Recognition of an SMI1/KNR4 family protein by a nanobody

A tryptophan on a β-strand marked the binding site on the target, a protein of the SMI1/KNR4 (SUKH-1) family. The site also held several acidic side chains and a glycine-rich loop.

Target sequence: MWAKFDFNDPYEGEIIESINNIPIPVEYIDFMKKHNGGEGDTGKSWLLLYPFEELVEINEDYQEYLKDGFIIGSNGGGELFGINGDGKYFIVPDIVEEEYLTVIGNSIENLPEDINRYWSNQ

Starting nanobody: QVQLVESGGGLVQAGGSLRLSCAASGRSIRYLTVGWFRQAPGKERDIVAAIFGGKGSTYYADSVKGRFTISRDNAKNTVYLQMNSLKPEDTAVYYCNAGFRYLDWDSGSSSWGQGTQVTVSS

Structure prediction before any mutation:
């Protein structure tokens, strides 16, 4: 599902292992070492995957509202994507309230397909 | 939330040019999808052009391709619509809106403003 995604170059900077005291999954770190985010069309959504080095600053805006997770991307609009404390991937409205968070998957490799499945079931 | 203010409209002769501005506040537009829309009297509000968050891929309605250019200045938190080779059919109130999920122009998350009037005389 990543085949047409416009990836950034591999991340080569400092590796942090948590954001807001939420562990970053090793599989996500390994993915970012190969592809430091990017953007593309999943089929049913646009996906902006933020560069690894921007995550700390981006998540400063959300730490008050999101206690068990951190944001890794958006669709450029009304929804954000993130990882929770259990290493699961979620979608949430960009006016973030944890009760509106929906877990959609468990791996970065499947994220575009999991996003499409979410919208297919709406 | 993002607040958007349109400006730059006016009266211009056919063949002329105008540059519209969509000034954003309250939130950075760097990762937001921002669109320009127009509504002529008795018509529905239609998409004209959009710029996706991130690297800034663009979308244009067929009726304006090659004549209009959308752009973004992240430092000024402003999106522009450069309108060249204007035709009387371009006469409308022009609006900007943001937060679109994809090419779903009904999914915008900001409120519609008052817009900016563009009048093209023959």
């Amino acid at each position: 599902m990543w085949a047409k995604f416009d990836f950034n170059d591999p991340y080569e900077g400092e590796i942090i292992e948590s954001i807001n005291n939420i562990p970053i999954p090793v599989e996500y770190i390994d993915f970012m070492k190969k592809h430091n985010g990017g953007e593309g069309d999943t089929g049913k959504s646009w996906l902006l995957l933020y560069p690894f080095e921007e995550l700390v600053e981006i998540n400063e805006d959300y730490q008050e509202y999101l206690k068990d997770g951190f944001i890794i991307g958006s669709n450029g609009g009304g929804e954000l994507f993130g990882i929770n404390g259990d290493g699961k991937y979620f979608i949430v409205p960009d006016i973030v309230e944890e009760e509106y968070l929906t877990v959609i998957g468990n791996s970065i490799e499947n994220l575009p397909e999991d996003i499409n499945r979410y919208w297919s079931n709406q | 939330q993002v607040q958007l203010v349109e400006s730059g409209g006016g009266l211009v002769q056919a063949g002329g040019s105008l540059r519209l501005s969509c000034a954003a506040s309250g939130r950075s537009i760097r990762y937001l999808t921002v669109g320009w829309f127009r509504q002529a009297p008795g018509k529905e509000r239609d998409i004209v052009a959009a710029i996706f968050g991130g690297k800034g891929s663009t979308y244009y309605a067929d009726s304006v391709k090659g004549r209009f250019t959308i752009s973004r200045d992240n430092a000024k938190n402003t999106v522009y619509l450069q309108m060249n080779s204007l035709k009387p059919e371009d006469t409308a109130v022009y609006y900007c809106n943001a937060g679109f999920r994809y090419l779903d122009w009904d999914s915008g998350s900001s409120s519609w403003g008052q817009g900016t009037q563009v009048t093209v005389s023959s």

All effects on binding were estimated from computed structures, and none was tested by experiment. Numbering is sequential along each chain and follows no antibody scheme. Each candidate was made from the working design, the best so far, and compared with it.

1. Arg27→Tyr in CDR1 was paired with Gly53→Asn in CDR2. The arginine had formed a salt bridge with target Asp94, while the glycine had grazed target Glu39, Trp46 and Leu48. Set against the working design, the candidate was predicted to bind far more weakly and was discarded. It could not be placed reliably on the target, so a lost charge pair and crowding at position 53 remained conjectures.

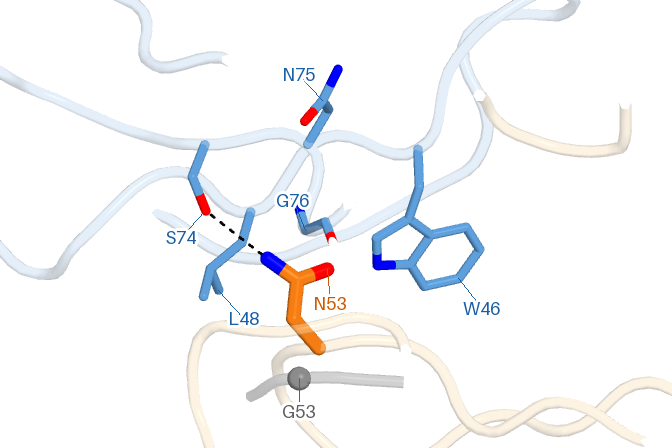
Gly53→Asn, with the old residue in gray, the new side chain in orange, and target residues including Trp46, Leu48 and Gly76 in blue. Only one of the repeated predictions is pictured each time, with dashes for its possible hydrogen bonds; the description keeps to bonds found in a majority of the models.

2. Tyr31→Arg came with Gly54→Asp. The tyrosine had rested on target Leu48 and Tyr50 and hydrogen-bonded to target Glu54; the glycine had brushed target Glu39 and Leu48. Predicted affinity rose sharply, and both edits entered the working design. Arg31 kept the packing and formed a salt bridge with target Glu54, while the backbone of binder Asp54 hydrogen-bonded to target Glu39. Binder Lys55 lost its bond to the backbone of target Asp6. Arginine plausibly suited a hydrophobic patch edged by an acid, although the gain could not be apportioned between the edits.

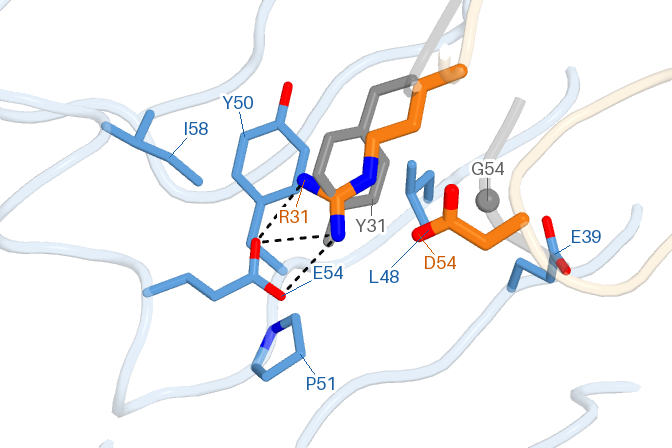
Tyr31→Arg and Gly54→Asp beside target Glu39, Leu48, Tyr50 and Glu54.

3. Leu32→Tyr was combined with Tyr102→Phe in CDR3. The leucine had just reached target Gly76; Tyr102 had lain against target Asp41, Ser45 and Trp46, hydrogen-bonding to Asp41. The modeled interface was plausibly much less stable, and neither edit was kept. Tyr32 skimmed target Gly76 and Asp94, and binder Thr33 settled against Gly76. Phe102 preserved the packing but lacked the hydrogen-bonding hydroxyl, a possible source of the loss.

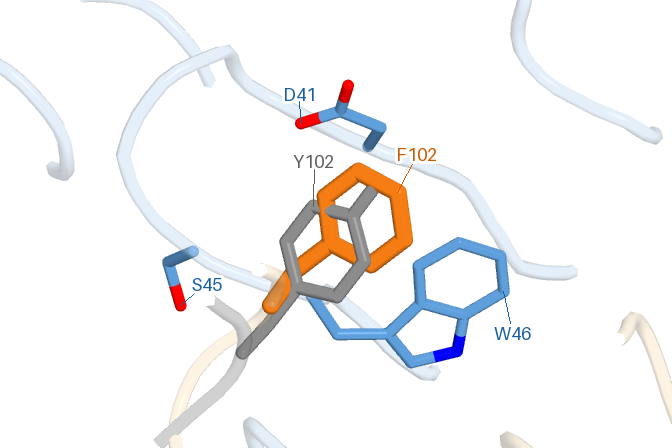
Tyr102→Phe with target Asp41, Ser45 and Trp46.

4. Arg31→Tyr and Arg101→Glu replaced the partner of target Glu54 and a CDR3 arginine that had leaned on target Trp119. Computed binding was far inferior to that of the working design, which stood. Tyr31 retained the packing with a hydrogen bond in place of the salt bridge, and Glu101 left Trp119 and lay near target Glu79. Shedding positive charge against an acidic surface probably hurt.

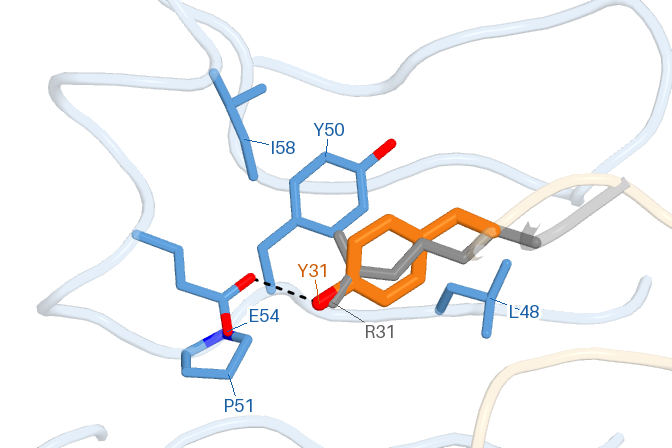
Arg31→Tyr with target Leu48, Tyr50 and Glu54.

5. Leu32→Tyr was made alone, at the CDR1 position that had lightly touched target Gly76. Predicted affinity fell, and leucine stayed. Tyr32 gained a hydrogen bond to target Asp94, so the contacts did not explain the decline. The larger loss in candidate 3 suggested that removing the Tyr102 hydroxyl had carried its own cost.

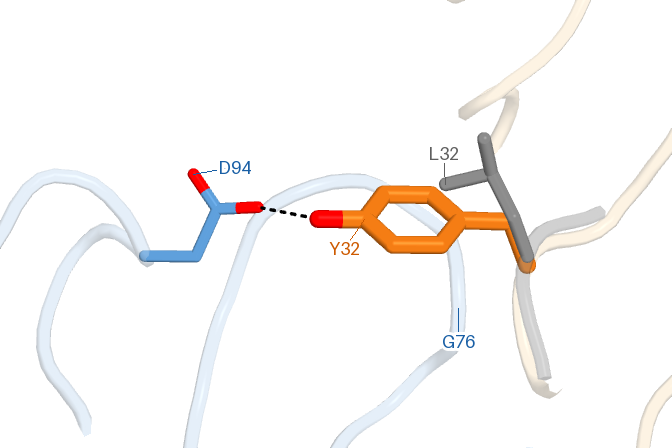
Leu32→Tyr near target Gly76 and Asp94.

6. Lys55→His altered a CDR2 residue that had packed against target Asp6 and Glu39, hydrogen-bonding to target Asn8 and, through its backbone, to Glu39. The interface was expected to be much less stable, and the edit was dropped. No dependable pose emerged. Histidine, shorter and mostly neutral, presumably lacked the reach and charge to serve this acidic patch.

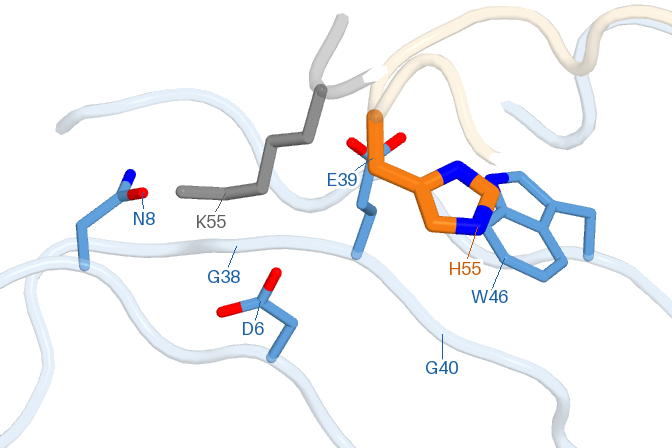
Lys55→His, laid onto the earlier design's pose, with target Asp6, Asn8 and Glu39.

7. Arg31→Lys accompanied Phe100→Ile. The arginine had paired with target Glu54, and the CDR3 phenylalanine had made glancing contact with target Gly76 and Gly77. Beside the working design, the candidate showed far poorer predicted binding and was set aside. Lys31 preserved both packing and salt bridge, Ile100 remained peripheral, and binder Leu103 gained contact with target Lys44. These contacts left the loss unexplained.

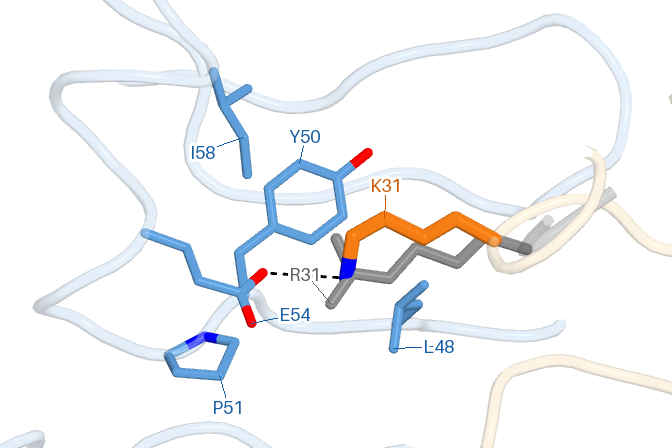
Arg31→Lys with target Leu48, Tyr50 and Glu54.

8. Arg31→Tyr was joined by Asp54→Phe, changing the residues bonded to target Glu54 and Glu39, respectively. Computed affinity fell steeply, and neither edit was retained. Tyr31 lay on target Tyr50 and Ile58 and hydrogen-bonded to Glu54, while Phe54 met target Gly38 and Leu48. Binder Gln1 and Thr33 also gained packing. The added contact apparently could not repay the lost salt bridge and backbone hydrogen bond.

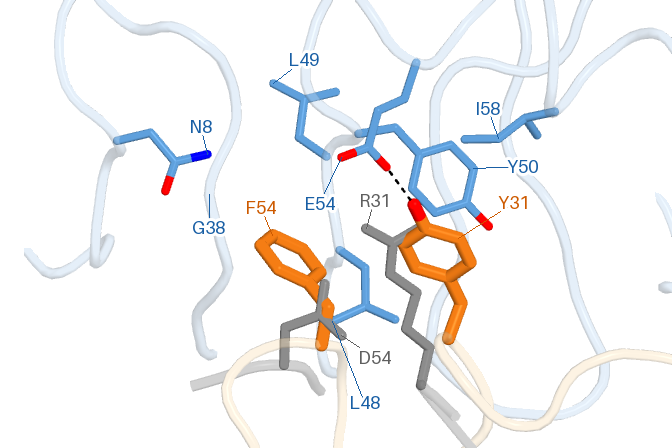
Arg31→Tyr and Asp54→Phe among target Gly38, Leu48, Tyr50, Glu54 and Ile58.

9. Arg31→Glu alone reversed the charge of the side chain that had crossed target Leu48 and Tyr50 to reach Glu54. The modeled interface was plausibly far less stable, so arginine remained. Glu31 kept the packing and hydrogen-bonded to target Tyr50 and Ser74, but the salt bridge was gone. The nearby target acid most likely disfavored a negative charge here.

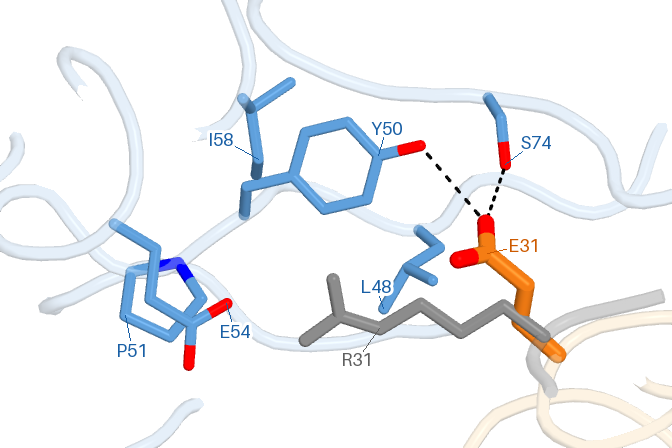
Arg31→Glu with target Leu48, Tyr50, Glu54 and Ser74.

10. Thr58→Ala trimmed a CDR2 residue that had no persistent contact with the target. Predicted binding was superior, and the candidate became the working design. Ala58 likewise stayed clear of the target, and the only new feature, binder Asp54 approaching the like-charged target Glu39, did not explain a gain. An indirect effect on the loop was possible.

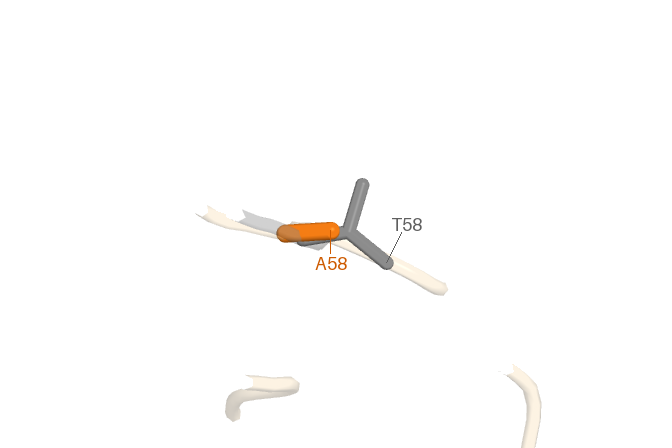
Thr58→Ala, with no target residue near enough to be drawn.

11. Phe52→Leu and Asp54→Lys both altered CDR2. The phenylalanine had rested against target Trp46, and the aspartate had bonded through its backbone to target Glu39 despite their like charges. Expected affinity dropped greatly, and the pair was rejected. The binding pose was too uncertain to interpret. Any relief of repulsion may have been outweighed by lost aromatic packing or a disturbed loop.

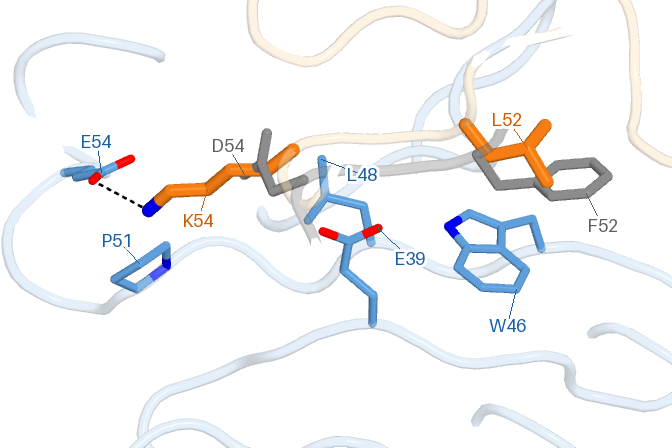
Phe52→Leu and Asp54→Lys with target Glu39, Trp46 and Leu48.

12. Arg31→Lys was paired with Thr33→Ser. The arginine had engaged target Leu48, Tyr50 and Glu54, and the threonine had hydrogen-bonded to the backbone of target Gly76. The computed interface appeared much less stable, and the working design was unchanged. Ser33 preserved the bonding, but Lys31 held only Tyr50. Together with candidate 7, this hinted that lysine was a poor substitute for arginine, although it was never tried alone.

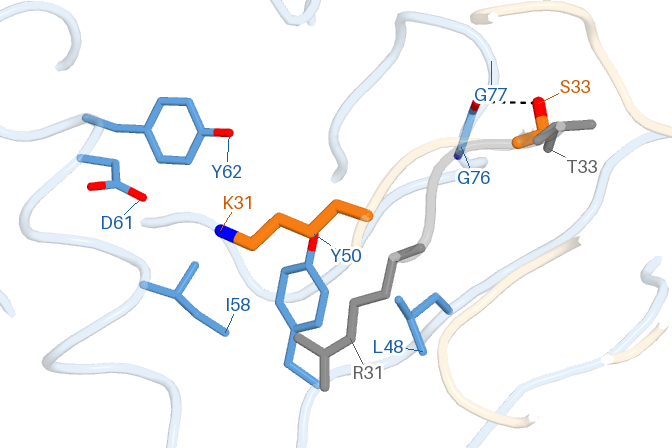
Arg31→Lys and Thr33→Ser with target Leu48, Tyr50 and Gly76.

13. Ser57→Phe enlarged a CDR2 residue lying against target Trp46. Predicted binding was about the same as that of the working design, and serine stayed. The ring kept Trp46 and extended to target Asp6 and Glu39, while binder Lys55 regained its bond to the Asp6 backbone. Covering acidic residues with a nonpolar ring perhaps offered little net benefit.

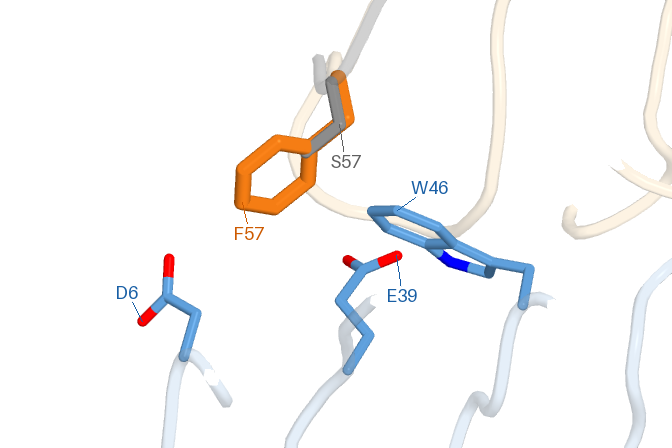
Ser57→Phe with target Asp6, Glu39 and Trp46.

14. Asp54→Gly restored the starting residue where the binder backbone had bonded to target Glu39. Modeled affinity fell sharply, and aspartate was kept. Glycine lost that bond and only grazed target Glu39 and Leu48; new backbone bonds from binder Gly53 and Arg101 to target Trp46 did not compensate. Aspartate thus mattered despite its charge, perhaps by holding CDR2 in a shape that flexible glycine did not maintain.

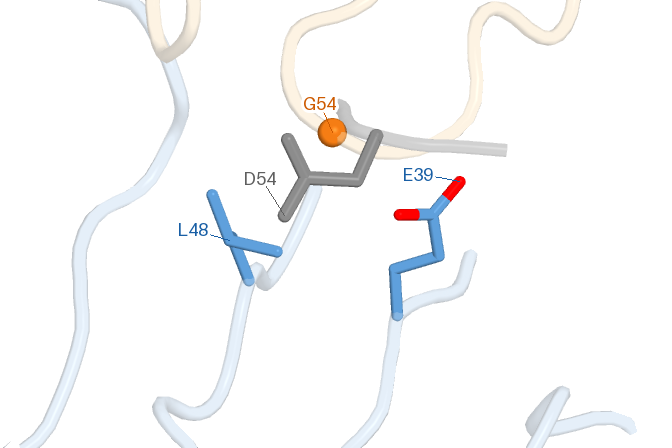
Asp54→Gly beside target Glu39 and Leu48.

15. Thr33→Val came with Ser107→Gly. The threonine had bonded to the backbone of target Gly76 through both main chain and hydroxyl, whereas the CDR3 serine had made no lasting target contact. The modeled interface was plausibly more stable, and both edits were adopted. Val33 kept the main-chain bond and packed against Gly76. Binder Lys55 recovered its bond to the target Asp6 backbone but lost its own backbone bond to target Glu39. Nonpolar contact may have suited the glycine-rich loop, but neither edit was isolated.

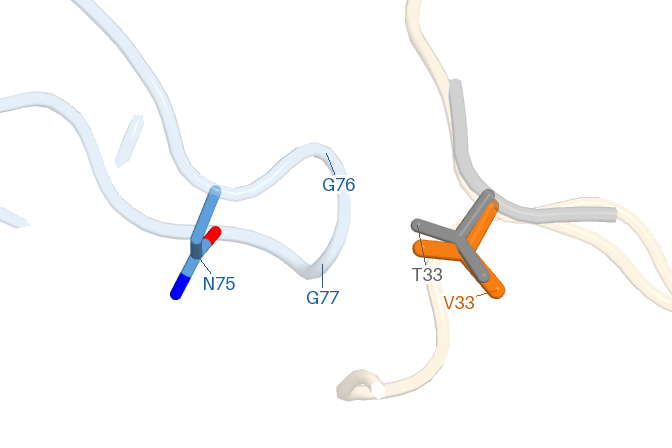
Thr33→Val with target Asn75, Gly76 and Gly77.

The best design overall carried Tyr31→Arg, Thr33→Val, Gly54→Asp, Thr58→Ala and Ser107→Gly, and was predicted to bind far better than the starting nanobody, in a confidently modeled pose.

Final sequence: QVQLVESGGGLVQAGGSLRLSCAASGRSIRRLVVGWFRQAPGKERDIVAAIFGDKGSAYYADSVKGRFTISRDNAKNTVYLQMNSLKPEDTAVYYCNAGFRYLDWDGGSSSWGQGTQVTVSS

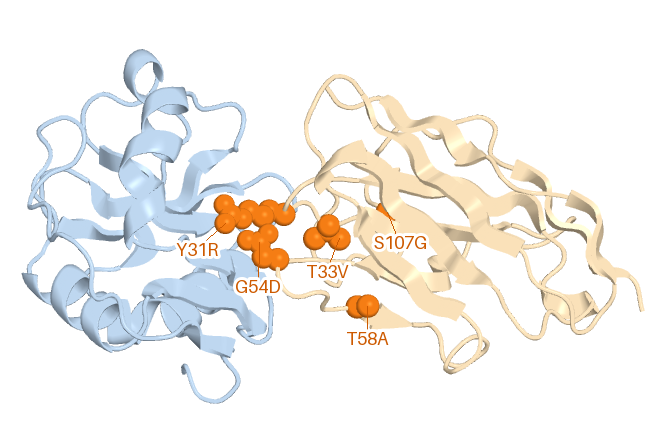
The final complex, with the target in pale blue, the binder in pale orange, and side chains that differ from the start as orange spheres.

The predictions favored a binder with arginine at position 31, crossing target Leu48 and Tyr50 to pair with Glu54, aspartate at 54, bonding through its backbone to target Glu39, and lysine at 55, reaching target Asp6 and Asn8. Less directly, they supported aromatic Phe52 and Tyr102 around target Trp46, with the tyrosine hydroxyl on target Asp41, and arginines at 27 and 101 facing target Asp94 and Trp119. Binder Leu32 and Val33 suited target Gly76, and alanine was preferred to threonine at 58, away from the interface.

They disfavored glutamate at 31, tyrosine at 32, glycine at 54 and histidine at 55, and no candidate that introduced an aromatic side chain improved predicted binding.